# A nanobody against an EIIB component domain, replacement by replacement

The target is the phosphotransferase system EIIB component type 2/3 domain-containing protein from Erysipelotrichaceae, possibly shown as a single domain.

Target sequence: MKTIEIRFVCMGGVHATIFKEKLQSLMKDKERCIIKMCSPQDVIPCDLIVLLPMLAYRKKDLEKFVRKNEYIIPLDHYIYSSLQPDLFLSNLEILVDDILHSALT

Starting nanobody, the first reference: EVQLVESGGGVVQPGGSLRLSCVASRIIVSENLMAWYRQTPGNQRDWLATIRTDGKLNYADSVKGRFTVSRDNAKNTVYLQMNSLRPEDTALYYCRDGRSPYWGQGTLVTVSS

A model of the two together, with the target as the first chain:
Amino acid sequence: MKTIEIRFVCMGGVHATIFKEKLQSLMKDKERCIIKMCSPQDVIPCDLIVLLPMLAYRKKDLEKFVRKNEYIIPLDHYIYSSLQPDLFLSNLEILVDDILHSALT
Amino acid sequence: EVQLVESGGGVVQPGGSLRLSCVASRIIVSENLMAWYRQTPGNQRDWLATIRTDGKLNYADSVKGRFTVSRDNAKNTVYLQMNSLRPEDTALYYCRDGRSPYWGQGTLVTVSS
């Protein structure tokens, strides 16, 4: 079974950690998805990038690490600041499904 | 709040066709990731297809060649054209957008003799 590598690109801190942990717990198939925090400088090729709103300006520079531009996702500022990852979950789940089936085409 | 309304489901014989519609409000379908799913009782929702903002499409192997996604930006609607339907396509069909955490009621498709 393929593991989906997700990079949660942030500068660290408690707020980012809480958001990432909540998002990880909401994923219905956690064994297929691994979310790792990293700074923009430490990104390596991966399946998805979730990009914090204060780092949205880095989107263009980070596109080389994913297969398609739509696999790098800037978080909405309100969703991030309010710690409501459930409002982001559908976007992430659709992209995970897309990736899992894109490897066959 | 964002609302997606699925319609067009019904009862058809094997080999038949149906076109499902997903009418959206408070989002613009051409500016958001849109997807179709289906669900049978007691099972998780299965992804069927994605239409990306640039119009590129991806399909699950189980429906590729039989199902086609399209959108009408003027009507803010996404469609699922289902051809060569099989009994295993019997399910509740949902559309989904990348911004809403909620599922609608779906539209029921029954394929039986």

Both chains are numbered sequentially as shown, not by an antibody scheme. Structures and outcomes alike are computed, not measured: each verdict is read from the interface of a predicted structure, and whether any of these designs really binds is unknown.

## CDR3 along the Ser90–Ile94 helix

The first mutant is R96H + P101T, with both replacements in CDR3. In the reference, the binder's Arg96 packs against the target's Ser90 and Ile94 and forms a salt bridge with Glu93, while the binder's Pro101 rests on the target's Leu87.

The interface with the target after R96H + P101T is predicted to be far less stable, so the reference stays. The model finds no dependable placement for the mutant, and no new contacts can be read. Histidine is smaller than arginine and mostly uncharged at neutral pH, which probably weakens the pairing with Glu93, but the share owed to P101T is unknown.

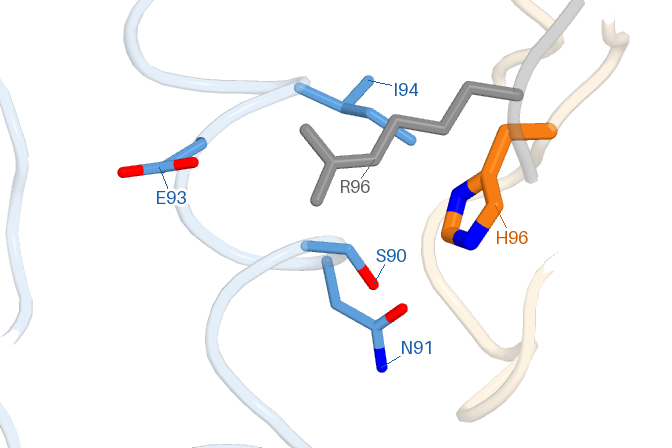
Close-up of R96H near the target's Ser90, Asn91, Glu93 and Ile94, with the old side chain in gray, the new one in orange and the target's residues in blue. Only one of the repeated predictions is pictured each time, with dashes for its possible hydrogen bonds; the text follows the consensus of the predictions, so the two can differ.

The next mutant, G98N, changes a CDR3 glycine. The backbone of the binder's Gly98 hydrogen-bonds to the target's Ser90 and, backbone to backbone, to Asn91.

Binding-wise, the G98N variant is predicted to be severely impaired, and the reference is kept. Its pose is too uncertain to show what Asn98 touches. Glycine has no side chain, so a likely reason is that asparagine brings bulk to a place where the backbone itself meets the target.

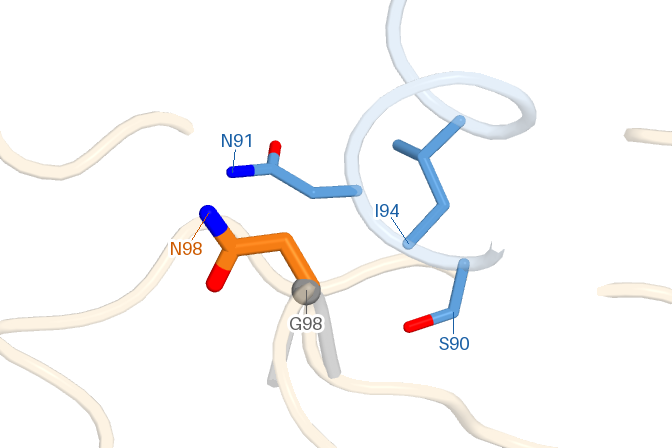
Close-up of G98N, laid onto the earlier design's pose, with the target's Ser90, Asn91 and Ile94.

## CDR2 at the Glu70 loop, and CDR3 again

The mutant R52I moves to CDR2. The binder's Arg52 forms salt bridges with the target's Glu70 and Asp98, hydrogen-bonds to Tyr71, and packs on Glu70 and on Lys68, whose like charge lies close by.

Entry for R52I, binder against the target: a predicted regression from the reference, plain rather than large. The reference is unchanged. No trustworthy pose emerges, but isoleucine carries no charge and cannot form either salt bridge, which probably accounts for the loss.

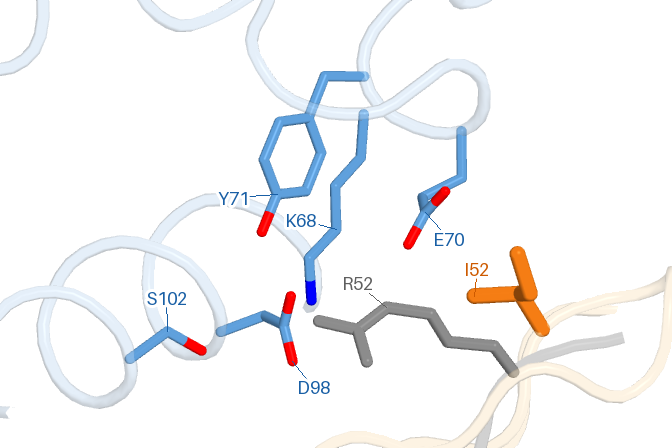
Close-up of R52I with the target's Lys68, Glu70, Tyr71, Asp98 and Ser102.

The mutant R96K + G98Q returns to two CDR3 positions already described: Arg96, paired with the target's Glu93, and Gly98, bonded through its backbone to the target's Ser90 and Asn91.

If we introduce R96K + G98Q, what we expect to see is much looser binding, so neither replacement is carried forward. The modelled complex is again unresolved. Lysine keeps the positive charge at 96, so the added bulk at 98 may matter more here, though the pair does not separate the two effects.

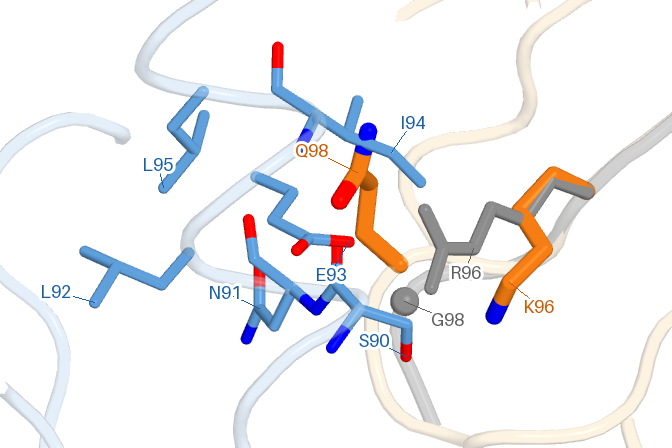
Close-up of R96K and G98Q, laid onto the earlier design's pose, with the target's Ser90, Asn91, Leu92, Glu93, Ile94 and Leu95.

The mutant R52K returns to CDR2, where the binder's Arg52 bridges the target's Glu70 and Asp98 and lies near the like-charged Lys68.

The R52K variant is built from the reference, and toward the target it is predicted to be the stronger binder, by a plain margin. It becomes the new reference. Lys52 keeps both salt bridges and the packing on Glu70, but no longer crowds Lys68. Elsewhere, the binder's Asn58 now packs on the target's Asp98, and Arg96 gains a hydrogen bond to Ser90. Retaining the positive charge while easing a like-charge contact plausibly explains the gain.

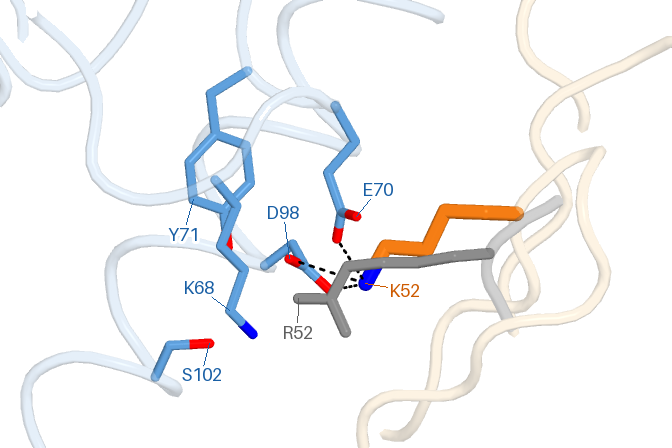
Close-up of R52K with the target's Lys68, Glu70, Tyr71, Asp98 and Ser102.

## The CDR3 tip and its neighbours

The mutant R99Y replaces a CDR3 arginine that makes only marginal contact with the target's Leu87.

The interface with the target after R99Y is predicted to be far less stable, and Arg99 stays in the reference. The model offers no reliable position for Tyr99. Little was there to lose at this position, so the contacts do not explain the size of the drop.

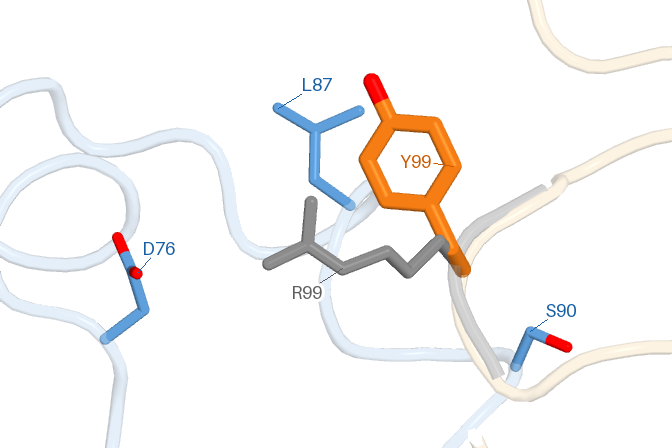
Close-up of R99Y, laid onto the earlier design's pose, with the target's Asp76, Leu87 and Ser90.

The mutant L33F is in CDR1, where the binder's Leu33 packs on the target's Ile94 and Leu95.

Binding-wise, the L33F variant is predicted to be strongly impaired; the reference does not change. Its new contacts cannot be assigned with confidence. Phenylalanine is also hydrophobic, so the problem may be its larger, flat ring rather than any loss of greasiness.

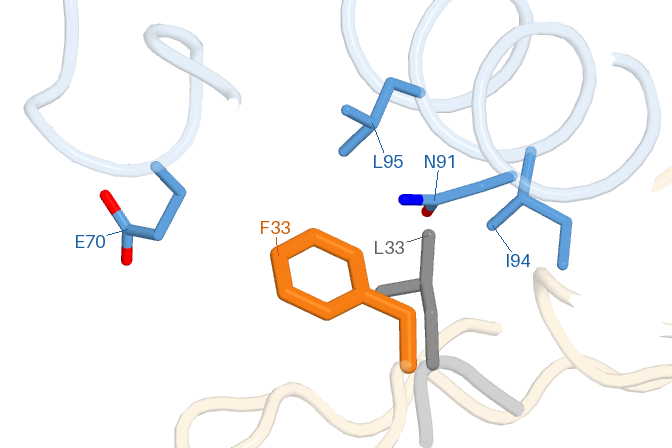
Close-up of L33F with the target's Glu70, Asn91, Ile94 and Leu95.

The mutant L33I + R99Y combines a CDR1 replacement with one in CDR3. In the reference, the binder's Leu33 packs on the target's Ile94 and Leu95, and Arg99 has its marginal contact with Leu87.

Entry for L33I + R99Y, binder against the target: a predicted improvement on the reference, of plain size. Both replacements are carried forward. Ile33 keeps the packing on Ile94 and Leu95, while Tyr99 now packs on the target's Ile79. The backbone of Gly98 gains a hydrogen bond to Asn91, and that of Asp97 loses one to Ser90. Hydrophobic contact at both positions is a plausible reason. R99Y alone fared badly and L33I was not tried alone, so the gain belongs to the pair.

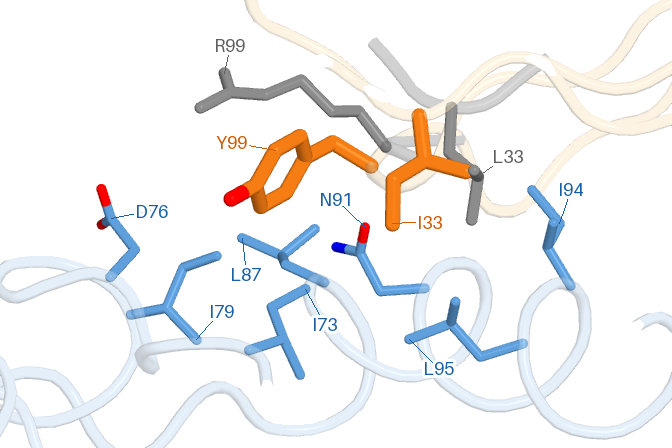
Close-up of L33I and R99Y with the target's Ile73, Asp76, Ile79, Leu87, Asn91, Ile94 and Leu95.

The mutant G98A + Y99T changes adjacent CDR3 residues. The binder's Gly98 makes backbone hydrogen bonds to the target's Asn91, and Tyr99 packs on Ile79.

If we introduce G98A + Y99T, what we expect to see is much looser binding, and the reference is retained. The binder shifts on the target. Ala98 only grazes Ile73, Asn91, Ile94 and Leu95, and Thr99 makes a backbone hydrogen bond to Asn91. The binder's Ile33 and Ala35 lose their packing on Ile94, and Lys52 loses its salt bridge with Glu70. Even a methyl group at 98 may be too much, but the smaller Thr99 could also contribute.

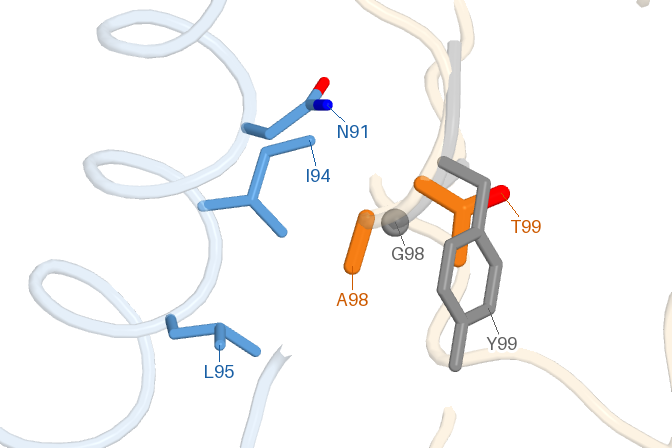
Close-up of G98A and Y99T, with the old binder laid onto the new pose, and the target's Asn91, Ile94 and Leu95.

The mutant K52L + Y99Q joins CDR2 to CDR3. The binder's Lys52 forms salt bridges with the target's Glu70 and Asp98, and Tyr99 packs on Ile79.

The K52L + Y99Q variant is built from the reference, and toward the target it is predicted to be the weaker binder, by a plain margin. The reference stands. Leu52 still packs on Glu70 but has no salt bridge, and Gln99 has only faint contact with Leu87 and Ser90. The lost charge at 52 is a likely cause, as it was for isoleucine there, though Y99Q may add to it.

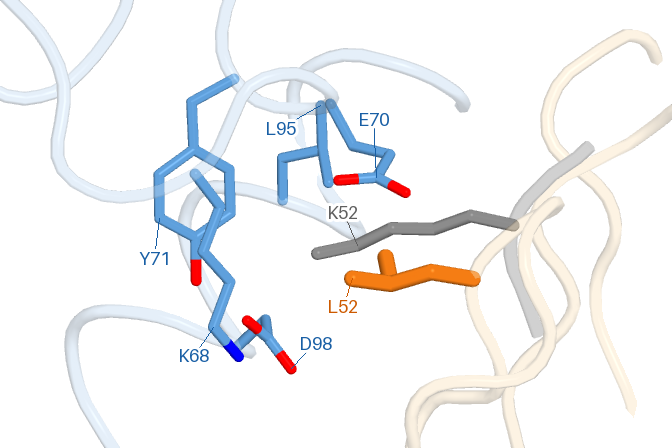
Close-up of K52L with the target's Lys68, Glu70, Tyr71, Leu95 and Asp98.

The mutant I33M + P101A pairs CDR1 with CDR3. The binder's Ile33 packs on the target's Ile94 and Leu95; Pro101 now has only slight contact with Ser90.

The interface with the target after I33M + P101A is predicted to be far less stable, so both original residues remain in the reference. No convincing placement is available. Methionine is hydrophobic but longer and more flexible than isoleucine, which may suit this spot less well; the effect of P101A cannot be separated.

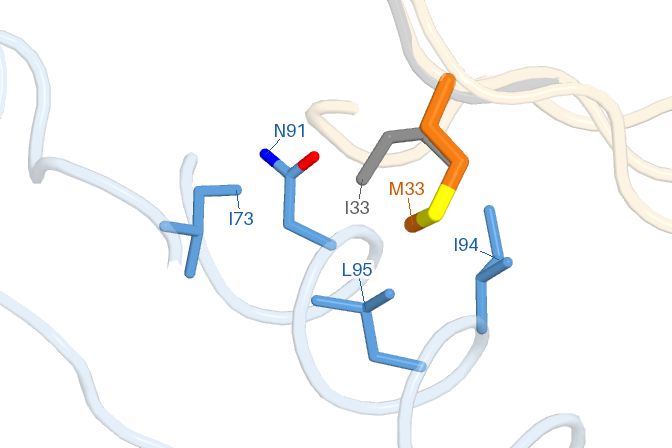
Close-up of I33M, laid onto the earlier design's pose, with the target's Ile73, Asn91, Ile94 and Leu95.

The mutant E31L + Y99Q again pairs CDR1 with CDR3. The binder's Glu31 has no steady contact with the target, while Tyr99 packs on Ile79.

Binding-wise, the E31L + Y99Q variant is predicted to be plainly impaired, and the reference is kept. Leu31 finds no steady contact either. Gln99 loses the packing on Ile79 and only skims Leu87 and Ser90. Replacing an aromatic ring with a polar side chain probably costs hydrophobic contact, although E31L is not ruled out as a contributor.

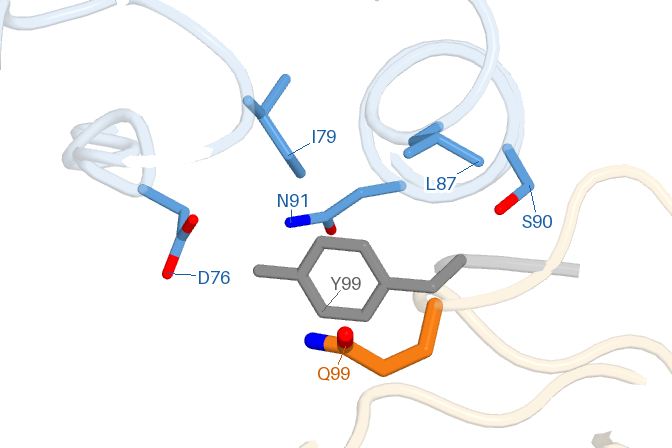
Close-up of Y99Q with the target's Asp76, Ile79, Leu87, Ser90 and Asn91.

## CDR2 beside Asp98, and Gly98 in CDR3

The mutant K52Q + N58R changes two CDR2 residues. The binder's Lys52 forms salt bridges with the target's Glu70 and Asp98; Asn58 hydrogen-bonds to Asp98 and Ser102 and packs on Asp98.

Entry for K52Q + N58R, binder against the target: a large predicted regression from the reference, which is retained. Gln52 packs on Glu70 without a salt bridge. Arg58 gains one with Glu70 but lies close to the like-charged Lys68, and its hydrogen bonds to Asp98 and Ser102 are gone. Moving the positive charge from 52 to 58 seems a poor exchange, though the two effects are not isolated.

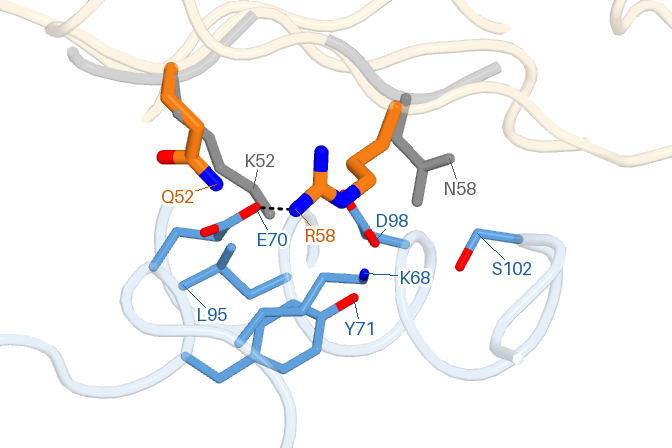
Close-up of N58R and K52Q with the target's Lys68, Glu70, Tyr71, Leu95, Asp98 and Ser102.

The mutant N58V tests the same CDR2 asparagine alone, with its hydrogen bonds to the target's Asp98 and Ser102.

If we introduce N58V, what we expect to see is much looser binding, and Asn58 stays in the reference. The prediction leaves the position of Val58 unsettled. Valine's side chain cannot form hydrogen bonds, a likely reason for the loss.

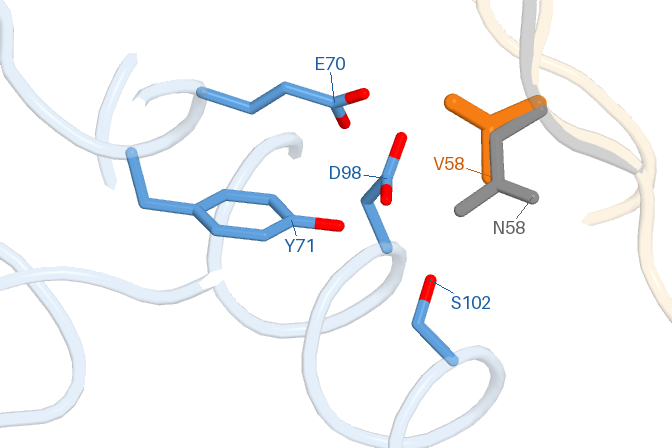
Close-up of N58V, laid onto the earlier design's pose, with the target's Glu70, Tyr71, Asp98 and Ser102.

The mutant K56I + G98V spans CDR2 and CDR3. The binder's Lys56 packs on the target's Glu70, and Gly98 makes its backbone hydrogen bonds to Asn91.

The K56I + G98V variant is built from the reference, and toward the target it is predicted to be much the weaker binder. Neither replacement is kept. The pose cannot be relied on. Valine adds bulk at 98, and isoleucine removes a positive charge beside Glu70; either or both may be responsible.

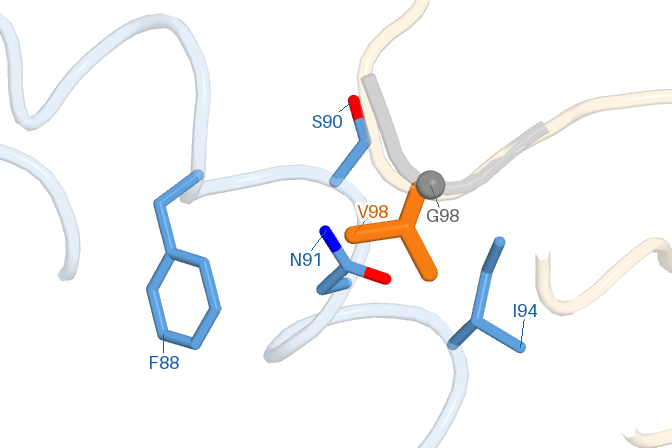
Close-up of G98V, laid onto the earlier design's pose, with the target's Phe88, Ser90, Asn91 and Ile94.

The mutant T50Y + G98L also spans the two loops. The binder's Thr50, in CDR2, packs on the target's Ile94 and hydrogen-bonds to Asp98; Gly98 is bonded to Asn91 as before.

The interface with the target after T50Y + G98L is predicted to be far less stable, leaving the reference as it was. Here too the new contacts are undefined. Both replacements are much larger than the residues they displace, so crowding is a reasonable inference, with the blame undivided.

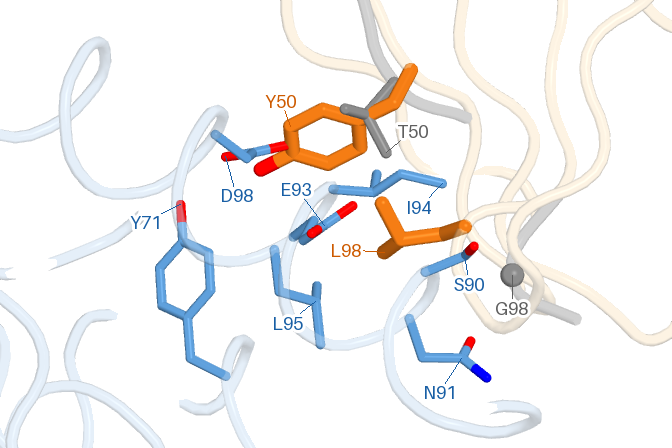
Close-up of G98L and T50Y, laid onto the earlier design's pose, with the target's Tyr71, Ser90, Asn91, Glu93, Ile94, Leu95 and Asp98.

The mutant K56R + L57I changes neighbouring CDR2 residues. The binder's Lys56 packs on the target's Glu70, while Leu57 has no steady contact with the target.

Binding-wise, the K56R + L57I variant is predicted to be improved, by a plain margin, and it becomes the reference. Arg56 keeps the packing on Glu70, adds a salt bridge with it, and hydrogen-bonds to the backbone of Lys68 and Asn69. Ile57 remains without steady contact. The binder's Asn58 also gains hydrogen bonds to Glu70 and Tyr71, and Trp47 packs on Ser102. Arginine's positive charge and hydrogen-bonding capacity suit this acidic, polar spot, though L57I was not tested separately.

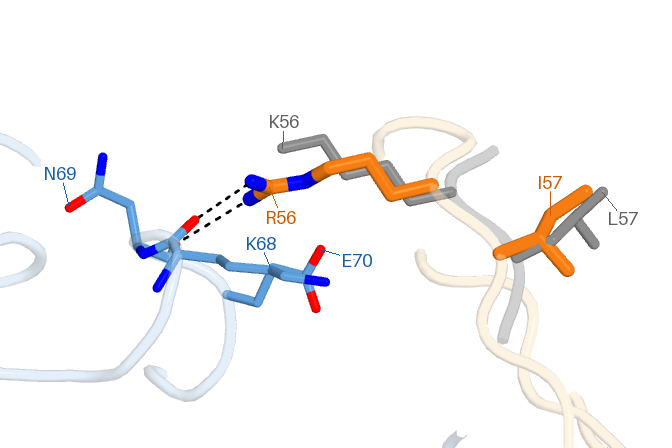
Close-up of K56R and L57I with the target's Lys68, Asn69 and Glu70.

## The assembled interface

That last mutant is the best design overall, predicted to be far better than the start. It carries L33I, R52K, K56R, L57I and R99Y.

Final design: EVQLVESGGGVVQPGGSLRLSCVASRIIVSENIMAWYRQTPGNQRDWLATIKTDGRINYADSVKGRFTVSRDNAKNTVYLQMNSLRPEDTALYYCRDGYSPYWGQGTLVTVSS

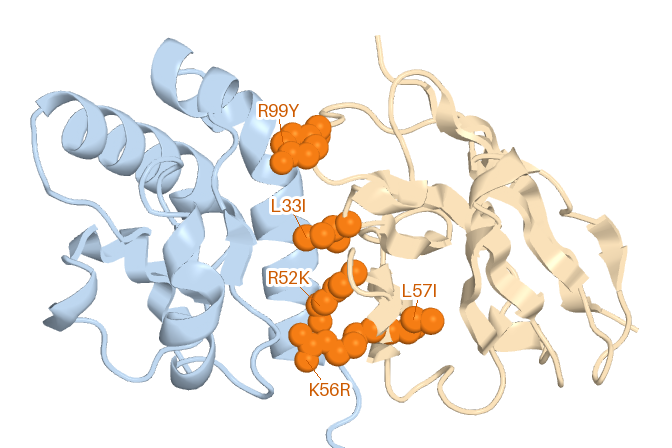
The whole final complex, with the target in pale blue, the binder in pale orange, and the side chains that differ from the start as orange spheres.

## What this target wants from a binder

The predictions favor positive charge in CDR2 facing the target's Glu70 and Asp98. At position 52, lysine does better than arginine, while isoleucine alone, and leucine and glutamine in pairs, all do worse. At 56, arginine appears in a favorable pair and isoleucine in an unfavorable one. Position 58 favors asparagine, a compact polar residue that hydrogen-bonds around Asp98; valine alone fails, as does arginine alongside K52Q.

CDR1 position 33 needs a hydrophobic side chain of the right shape against Ile94 and Leu95. Isoleucine works in its pair, phenylalanine fails alone, and methionine fails beside P101A.

In CDR3, Gly98 is best left alone: asparagine fails by itself, and alanine, valine, leucine and glutamine all fail in combinations. Arg96, paired with Glu93, is also worth keeping, though both of its replacements came with a second change. Tyrosine at 99 depends on context: it fails alone but succeeds with L33I, after which threonine and glutamine do worse in pairs. The designs to avoid, then, are those that strip charge near Glu70 and Asp98, add bulk at 98, or trade Asn58 for a greasy side chain.